# Nanobody substitutions against flagellar protein FliT

Target, FliT from Pseudomonadota: MNQIFANLNKLENQMQAAFSNQSWDEVEGVDDSINQYCRELMSLVDRGQVDEADAKQAMDNVMALYRSLIELLKSRKDQAGSQLKRLQSEKEAIRQYSRSTFCK

Starting nanobody, numbered sequentially along the chain: QVQLQESGGGLVQPGGSLRLSCAASGFTSRIILLRWYRQAPGEEREFVAFIFSRTGSTNYADSVKGRFTISRDNGKNTLYLQMNSLKPEDTAVYFCVADARSGEPSWGQGTQVTVSS

Modelled complex:
């Protein structure tokens, strides 16, 4: 349980570094890993195997990071739409899960 | 209410330096990302620099790289932009922008920087 949260924190730091260095292949790889851990976290929540408040906070942190990355891509005008679409899709998937799960 | 206030703008000769400050207040959630943008008359807003609050990772527009340095104060919600080797092309209104954990980005009112003989 503590491991999944620690792993997400590490990935968020890696995303910030990769994005700052414009290492787009690394950004894609880190995005895939964050997606994988978020899906596992959702599964743990559905099975009652993690604290729901901790899971919600972790997902909110990912959404906040991705919102910031999306704003950076929109405002720089030098980024391909594919990167923007990837980040938007991931953030929306997390938002939809959170709305259906934590607003019951 | 989140409020951002820029200061430190002014008139400076080419080759000179200025340091802009942006004081943030009213935040109830953690700041994720801090940015500087600028807008010259008749132009769209242009990205200048960003810094991630947690990691301190930074990035700069190519036009300012090596001349400008973004930083923040430890323990305070204050953002800085050190501008060296200023050129007439740097003339603009400079805005600070904050992305907090929740809500829309917050924009300051802007501070004028004029680089002219």
């Amino acid at each position: 349980m503590n491991q999944i949260f620690a792993n997400l924190n590490k990935l968020e730091n890696q995303m910030q570094a990769a994005f700052s260095n414009q290492s787009w292949d690394e950004v894609e790889g880190v995005d895939d890993s964050i997606n994988q851990y978020c899906r596992e976290l959702m599964s743990l929540v559905d099975r009652g195997q993690v604290d729901e408040a901790d899971a919600k906070q972790a997902m909110d942190n990912v959404m906040a990071l991705y919102r910031s990355l999306i704003e950076l891509l929109k405002s720089r005008k030098d980024q391909a739409g594919s990167q923007l679409k990837r980040l938007q899709s991931e953030k929306e998937a997390i938002r939809q899960y959170s709305r259906s799960t934590f607003c019951k | 209410q989140v409020q951002l206030q820029e200061s430190g703008g002014g008139l400076v000769q080419p080759g000179g330096s200025l340091r802009l400050s942006c004081a943030a207040s009213g935040f109830t959630s953690r700041i994720i990302l801090l940015r500087w943008y600028r807008q010259a008359p008749g132009e769209e807003r242009e990205f200048v620099a960003f810094i991630f609050s947690r990691t301190g990772s930074t990035n700069y527009a190519d036009s300012v790289k090596g001349r400008f340095t973004i930083s923040r104060d430890n323990g305070k919600n204050t953002l800085y932009l050190q501008m060296n080797s200023l050129k007439p092309e740097d003339t603009a209104v400079y805005f600070c922008v904050a992305d907090a954990r929740s809500g829309e980005p917050s924009w300051g009112q802007g501070t004028q920087v004029t680089v002219s003989s």

All structures and binding effects described here came from computation rather than measurement.

## 1. Position 33

L to V at position 33, in CDR1, was a predicted loss for binding. The leucine had packed against target S68 and L72, whereas the shorter valine met target A64, suggesting insufficient reach. Binder I32 also picked up A64, but hydrogen bonds to target R67 and R76 and packing on E71 disappeared. The starting design remained the current lead.

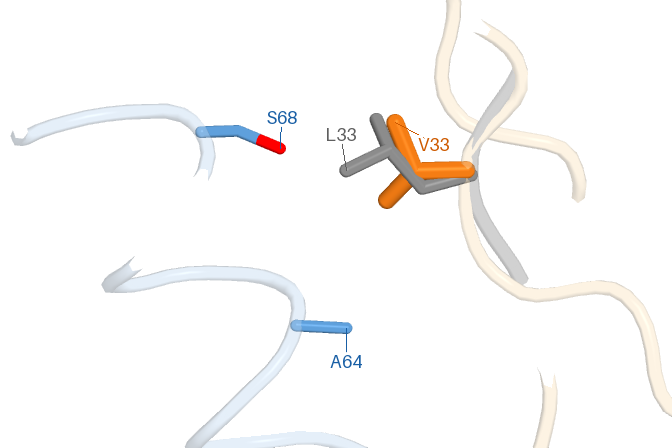
L to V at position 33 near target A64 and S68, with the old side chain gray, the new one orange and target residues blue. Throughout, dashed lines are the polar contacts of just the one model drawn; some don't hold up in repeat predictions, and the text doesn't count them.

## 2. Positions 35 and 50

When R to S at position 35 (CDR1) and F to M at position 50 (CDR2) were introduced, predicted binding was greatly weakened. Both original residues had packed against target L72, and F50 also against target S20. No reliable complex emerged, so poorer coverage of that hydrophobic leucine was only a possible cause. The pair was dropped.

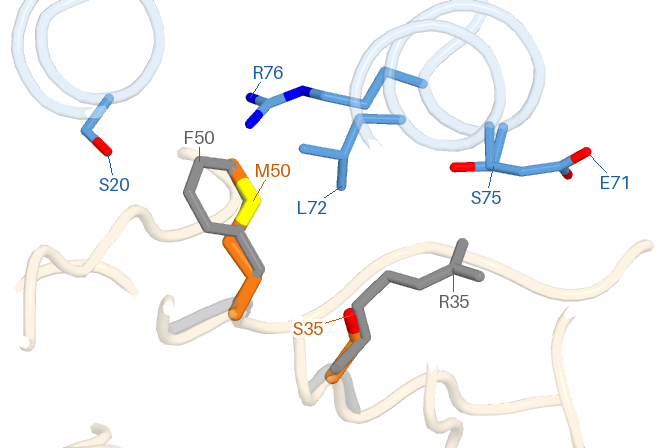
R to S at position 35 and F to M at position 50, overlaid on the earlier pose near target S20 and L72.

## 3. Positions 52 and 58

Relative to the current lead, F to T at position 52 with T to N at position 58, both in CDR2, seemed to strongly disfavor predicted complex formation. F52 had rested on target Q16 and L69, while T58 only grazed target S20. The discarded candidate could not be placed confidently; losing the aromatic surface was a plausible but unisolated cause.

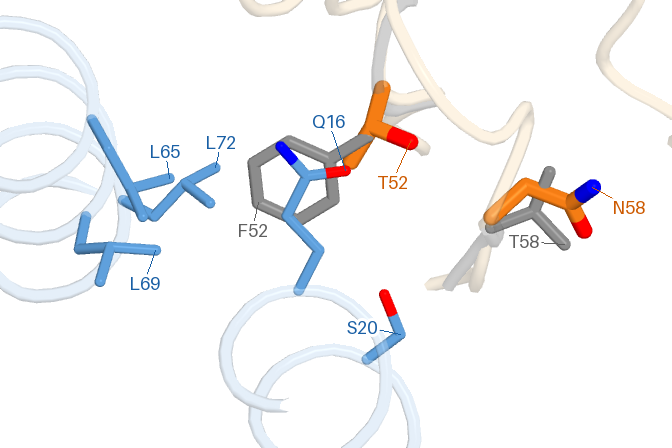
F to T at position 52 and T to N at position 58, overlaid on the earlier pose near target Q16, S20 and L69.

## 4. Positions 99 and 100

For modelled binding, D to L at position 99 with A to L at position 100 was highly detrimental. These CDR3 residues had only skirted the target, D99 at S68 and E71, and A100 at R67. Two leucines may have suited this polar patch poorly, although no dependable pose was available to check. Neither was kept.

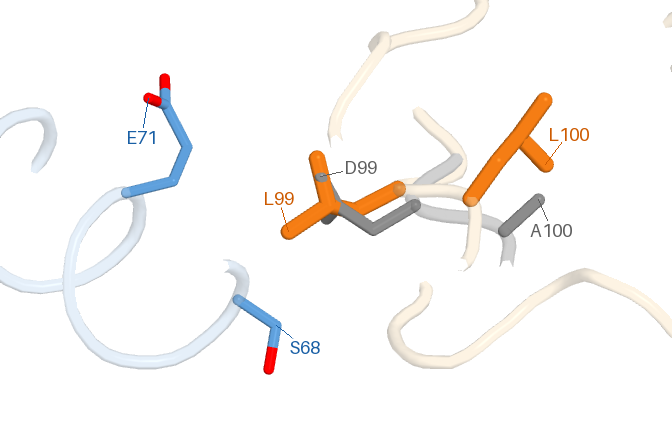
D to L at position 99 and A to L at position 100, with target S68 and E71.

## 5. Position 33

Computed binding placed L to F at position 33 far below the current lead. Leucine had fitted against target S68 and L72, but phenylalanine yielded no credible binding arrangement. Given the valine result, the site appeared size-sensitive, with the ring perhaps too bulky. Leucine stayed.

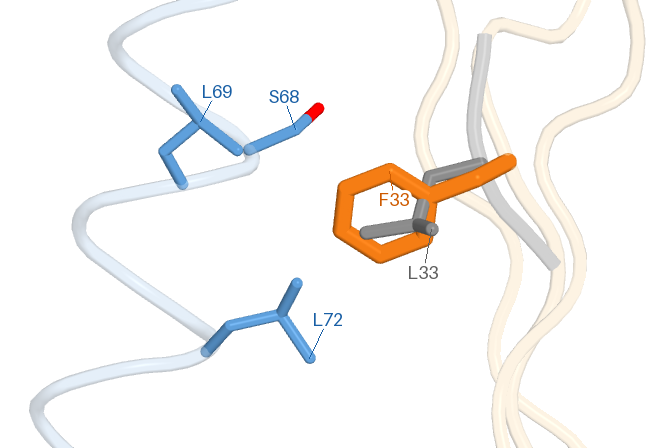
L to F at position 33, with target S68, L69 and L72.

## 6. Position 54

If R to P at position 54 were made, predicted binding would probably be compromised. This CDR2 arginine had formed a salt bridge with target E12 and a hydrogen bond with N13; proline merely brushed Q16. The pose shifted, costing binder T55 its packing on target Q16 and binder P105 its packing on target E71. The rejected proline, which cannot donate hydrogen bonds, may also have constrained the loop.

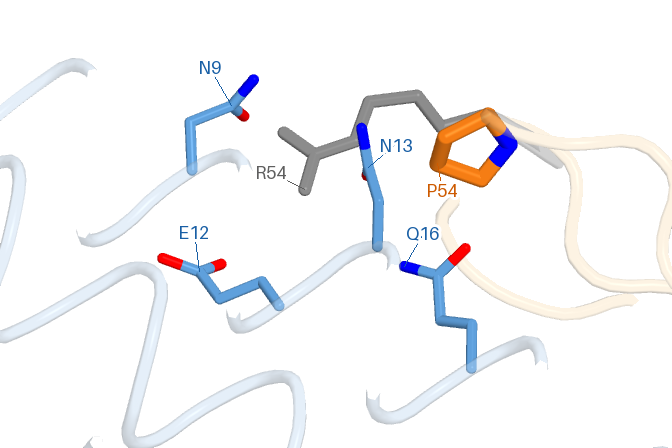
R to P at position 54, with target E12, N13 and Q16.

## 7. Position 103

G to D at position 103, in CDR3, was predicted to be binding-neutral. Glycine had made marginal contact with target R67, and the candidate gained backbone hydrogen bonds to it at binder positions 102 and 103. The new carboxylate formed no salt bridge, which might explain the lack of benefit. The current lead was unchanged.

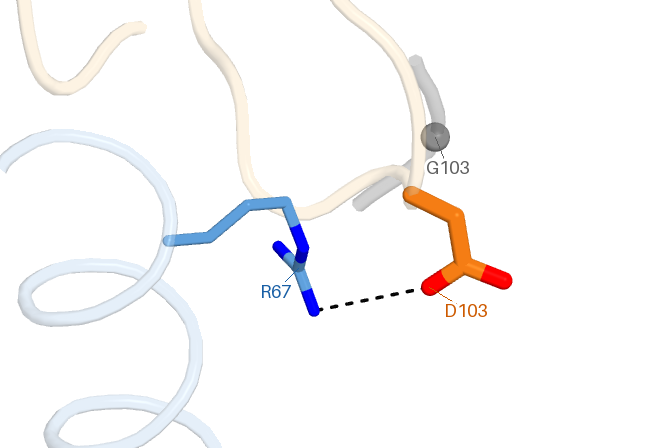
G to D at position 103, with target R67.

## 8. Position 54

When R to S at position 54 was introduced, modelled binding improved. Arginine's interactions with target E12 and N13 gave way to a hydrogen bond with target Q16. The salt bridge was evidently dispensable, and a small polar residue may have bonded at less entropic cost than arginine while avoiding proline's rigidity. This candidate became the current lead.

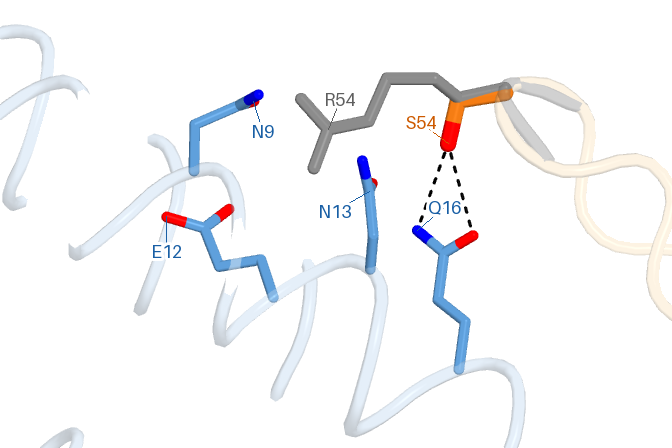
R to S at position 54, with target E12, N13 and Q16.

## 9. Position 102

Relative to the current lead, S to T at position 102 seemed to leave predicted complex formation unaffected. Both residues made only glancing contact with target R67, so the added methyl group at this CDR3 site apparently had little to engage. Serine was retained.

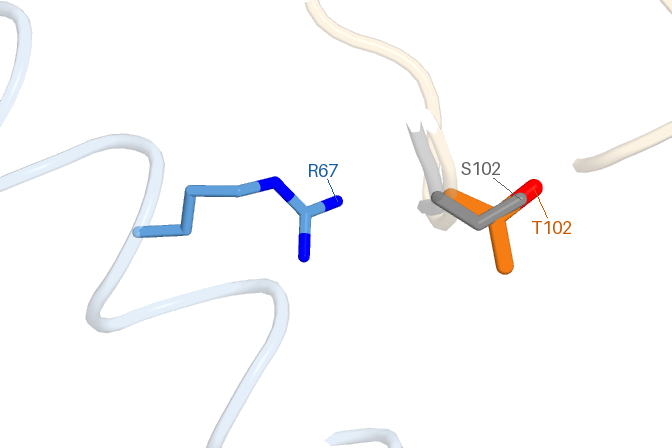
S to T at position 102, with target R67.

## 10. Position 99

As far as predicted binding went, D to H at position 99 was detrimental. Aspartate had lain at the fringe of target S68 and E71; histidine packed on E71, and binder R35 gained a hydrogen bond to target S75. These added contacts did not explain the decline, and histidine was not adopted.

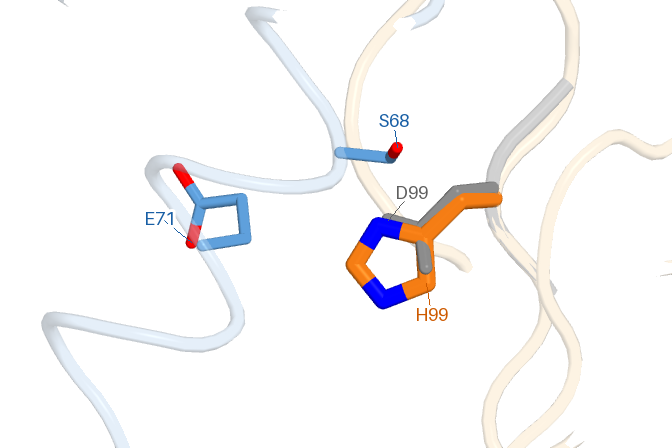
D to H at position 99, with target S68 and E71.

## 11. Position 32

Computed binding put I to V at position 32 level with the current lead. This CDR1 isoleucine had lightly touched target A64 and S68, and valine did the same while also grazing L65. Neither packed firmly, which probably made the lost carbon unimportant. Isoleucine stayed.

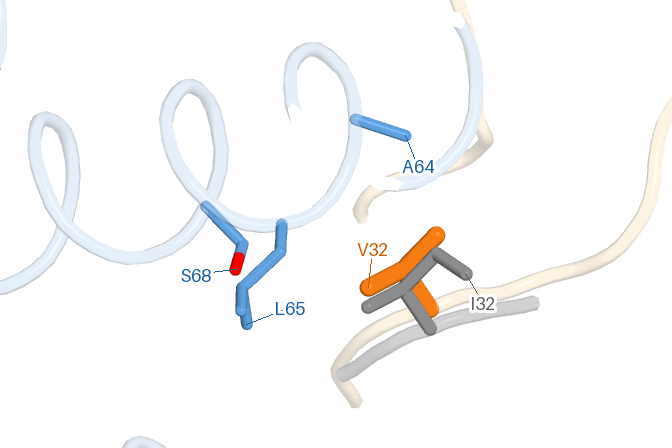
I to V at position 32, with target A64, L65 and S68.

## 12. Positions 50 and 58

If F to Y at position 50 and T to L at position 58 were made, modelled binding would probably be improved. Tyrosine preserved the ring's packing on target S20 and L72 and added a hydrogen bond to S20, while position 58 remained peripheral. Binder S57 gained packing on target Q16. Binder N59 lost its packing on target S20 and its bond to R76, and binder R101 its packing on target A64. The hydroxyl was a plausible contributor, but was not tested alone. Both substitutions entered the current lead.

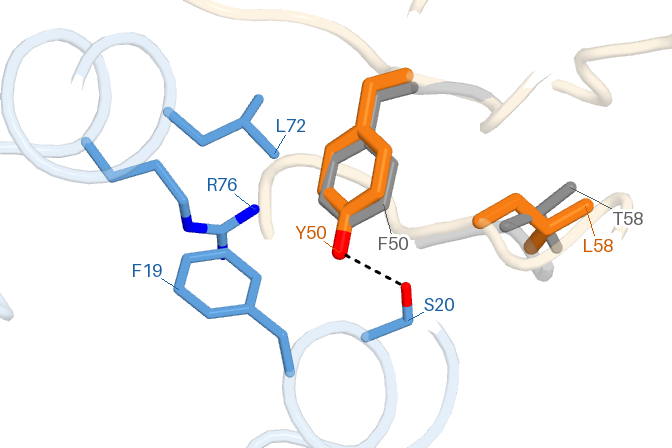
F to Y at position 50 and T to L at position 58, with target F19, S20 and L72.

## 13. Positions 32 and 101

I to F at position 32 with R to Y at position 101 was a predicted gain for binding. Phenylalanine packed against target A64, L65 and S68, where isoleucine had made little contact. In CDR3, tyrosine lay against target N61, replacing arginine's hydrogen bonds to N61 and R67.

Binder F47 gained packing on target L72, and binder S54 and D99 bonded to target N13 and S68, respectively. Binder L33 ceased packing on target S68 and L72, as did binder F52 on target L69. The rings may have covered the helix better, though their contributions were not separated. Both were carried forward.

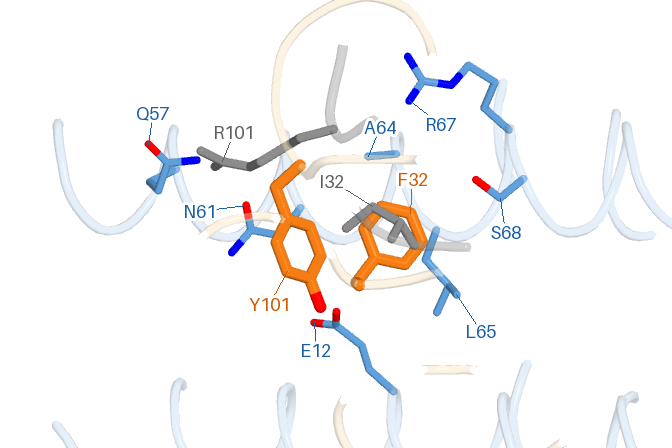
I to F at position 32 and R to Y at position 101, with target N61, A64, L65 and S68.

## 14. Positions 33 and 105

When L to P at position 33 and P to R at position 105 (CDR3) were introduced, predicted binding was severely weakened. L33 had by then only skimmed target S68 and L72, and P105 lacked any stable target contact. Lost contacts thus explained little, and the pose was uncertain; altered loop conformations were one possibility. The pair was discarded.

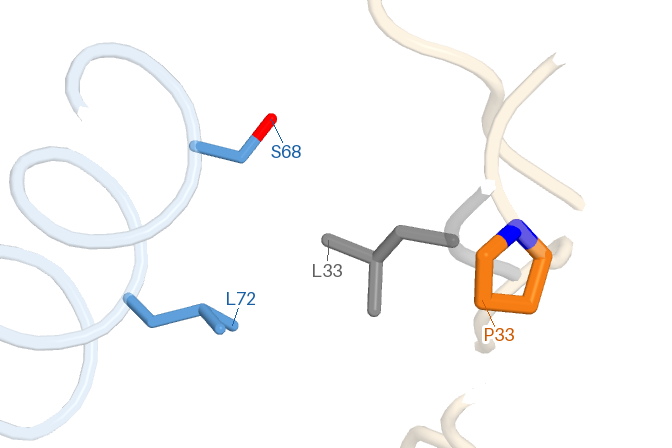
L to P at position 33, overlaid on the earlier pose near target S68 and L72.

## 15. Position 99

Relative to the current lead, D to Y at position 99 seemed to disfavor modelled complex formation. Aspartate's hydrogen bond to target S68 was exchanged for one to E71. Binder R35 packed on target L72 in place of F47, and binder S54 lost its bond to target N13. Every replacement at position 99 had been larger and lacked the negative charge, so either property could have mattered. Aspartate was kept.

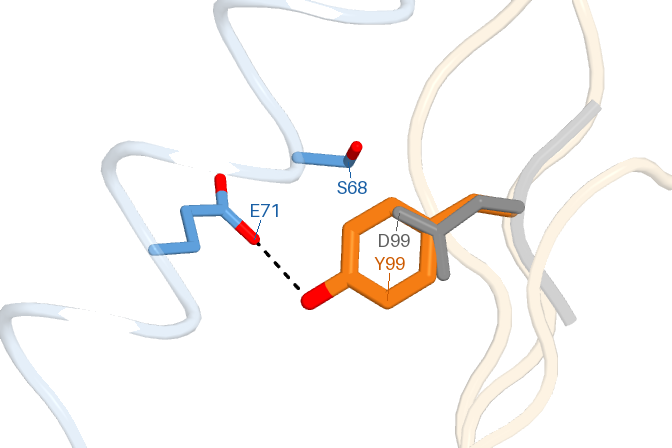
D to Y at position 99, with target S68 and E71.

## 16. Position 57

For predicted binding, S to A at position 57 was neutral. Both residues sat loosely beside target Q16, A17 and S20, suggesting that this CDR2 hydroxyl contributed little. The current lead stood.

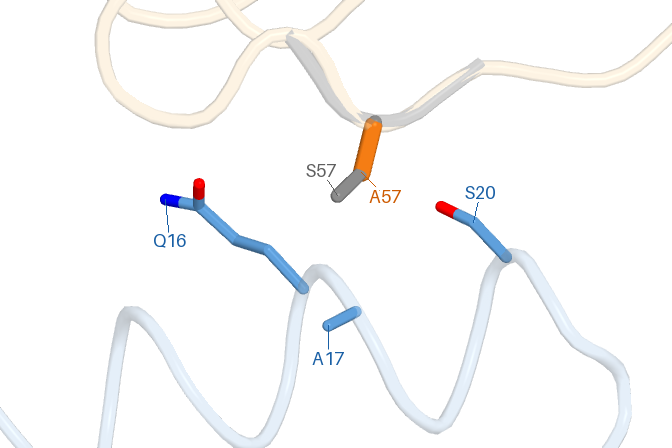
S to A at position 57, with target Q16, A17 and S20.

## 17. Positions 52 and 54

Computed binding placed F to T at position 52 with S to Y at position 54 far below the current lead. F52 had packed against target Q16 and L65, and S54 had bonded to target N13 and Q16. The rejected candidate had no well-defined pose. Both candidates with T52 fared badly, implicating the lost ring, although crowding by Y54 remained possible.

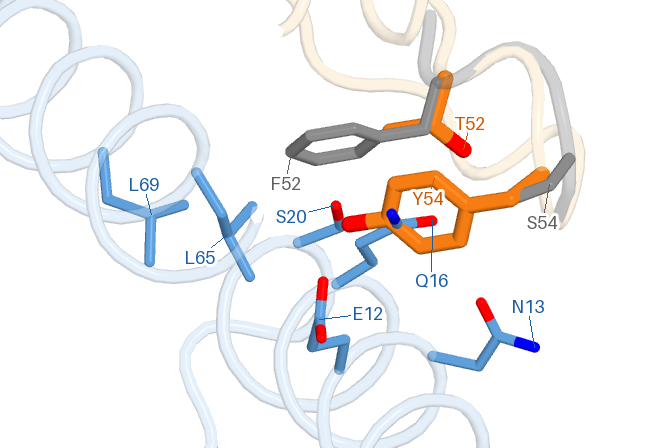
F to T at position 52 and S to Y at position 54, overlaid on the earlier pose near target N13, Q16 and L65.

## Final design and target preferences

Candidate 13 was the best overall, with a confidently modelled interface and far better predicted binding than the start. It carried F32, Y50, S54, L58 and Y101.

Final sequence: QVQLQESGGGLVQPGGSLRLSCAASGFTSRIFLLRWYRQAPGEEREFVAYIFSSTGSLNYADSVKGRFTISRDNGKNTLYLQMNSLKPEDTAVYFCVADAYSGEPSWGQGTQVTVSS

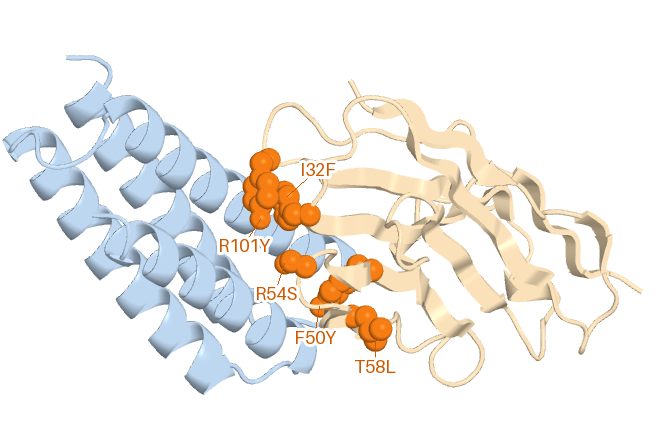
The final complex, with the target pale blue, the binder pale orange and side chains differing from the start as orange spheres.

The predictions favored aromatic coverage of FliT's helices: binder F32 on target A64, L65 and S68; Y50 on F19, S20 and L72; F52 on Q16 and L65; and Y101 on N61. Framework Y37 and F47, never varied, covered target S75, with F47 also reaching L72 and R76.

Small polar residues appeared to suit the neighboring sites, with binder S54 and T55 engaging target N13 and Q16, and binder D99 bonding to target S68. The tested changes at binder positions 57, 102 and 103 made little difference.

The predictions argued against valine or phenylalanine at binder position 33, proline at 54, and histidine or tyrosine at 99. Removing the rings at 50 or 52 also looked unfavorable, though this was tested only alongside other substitutions.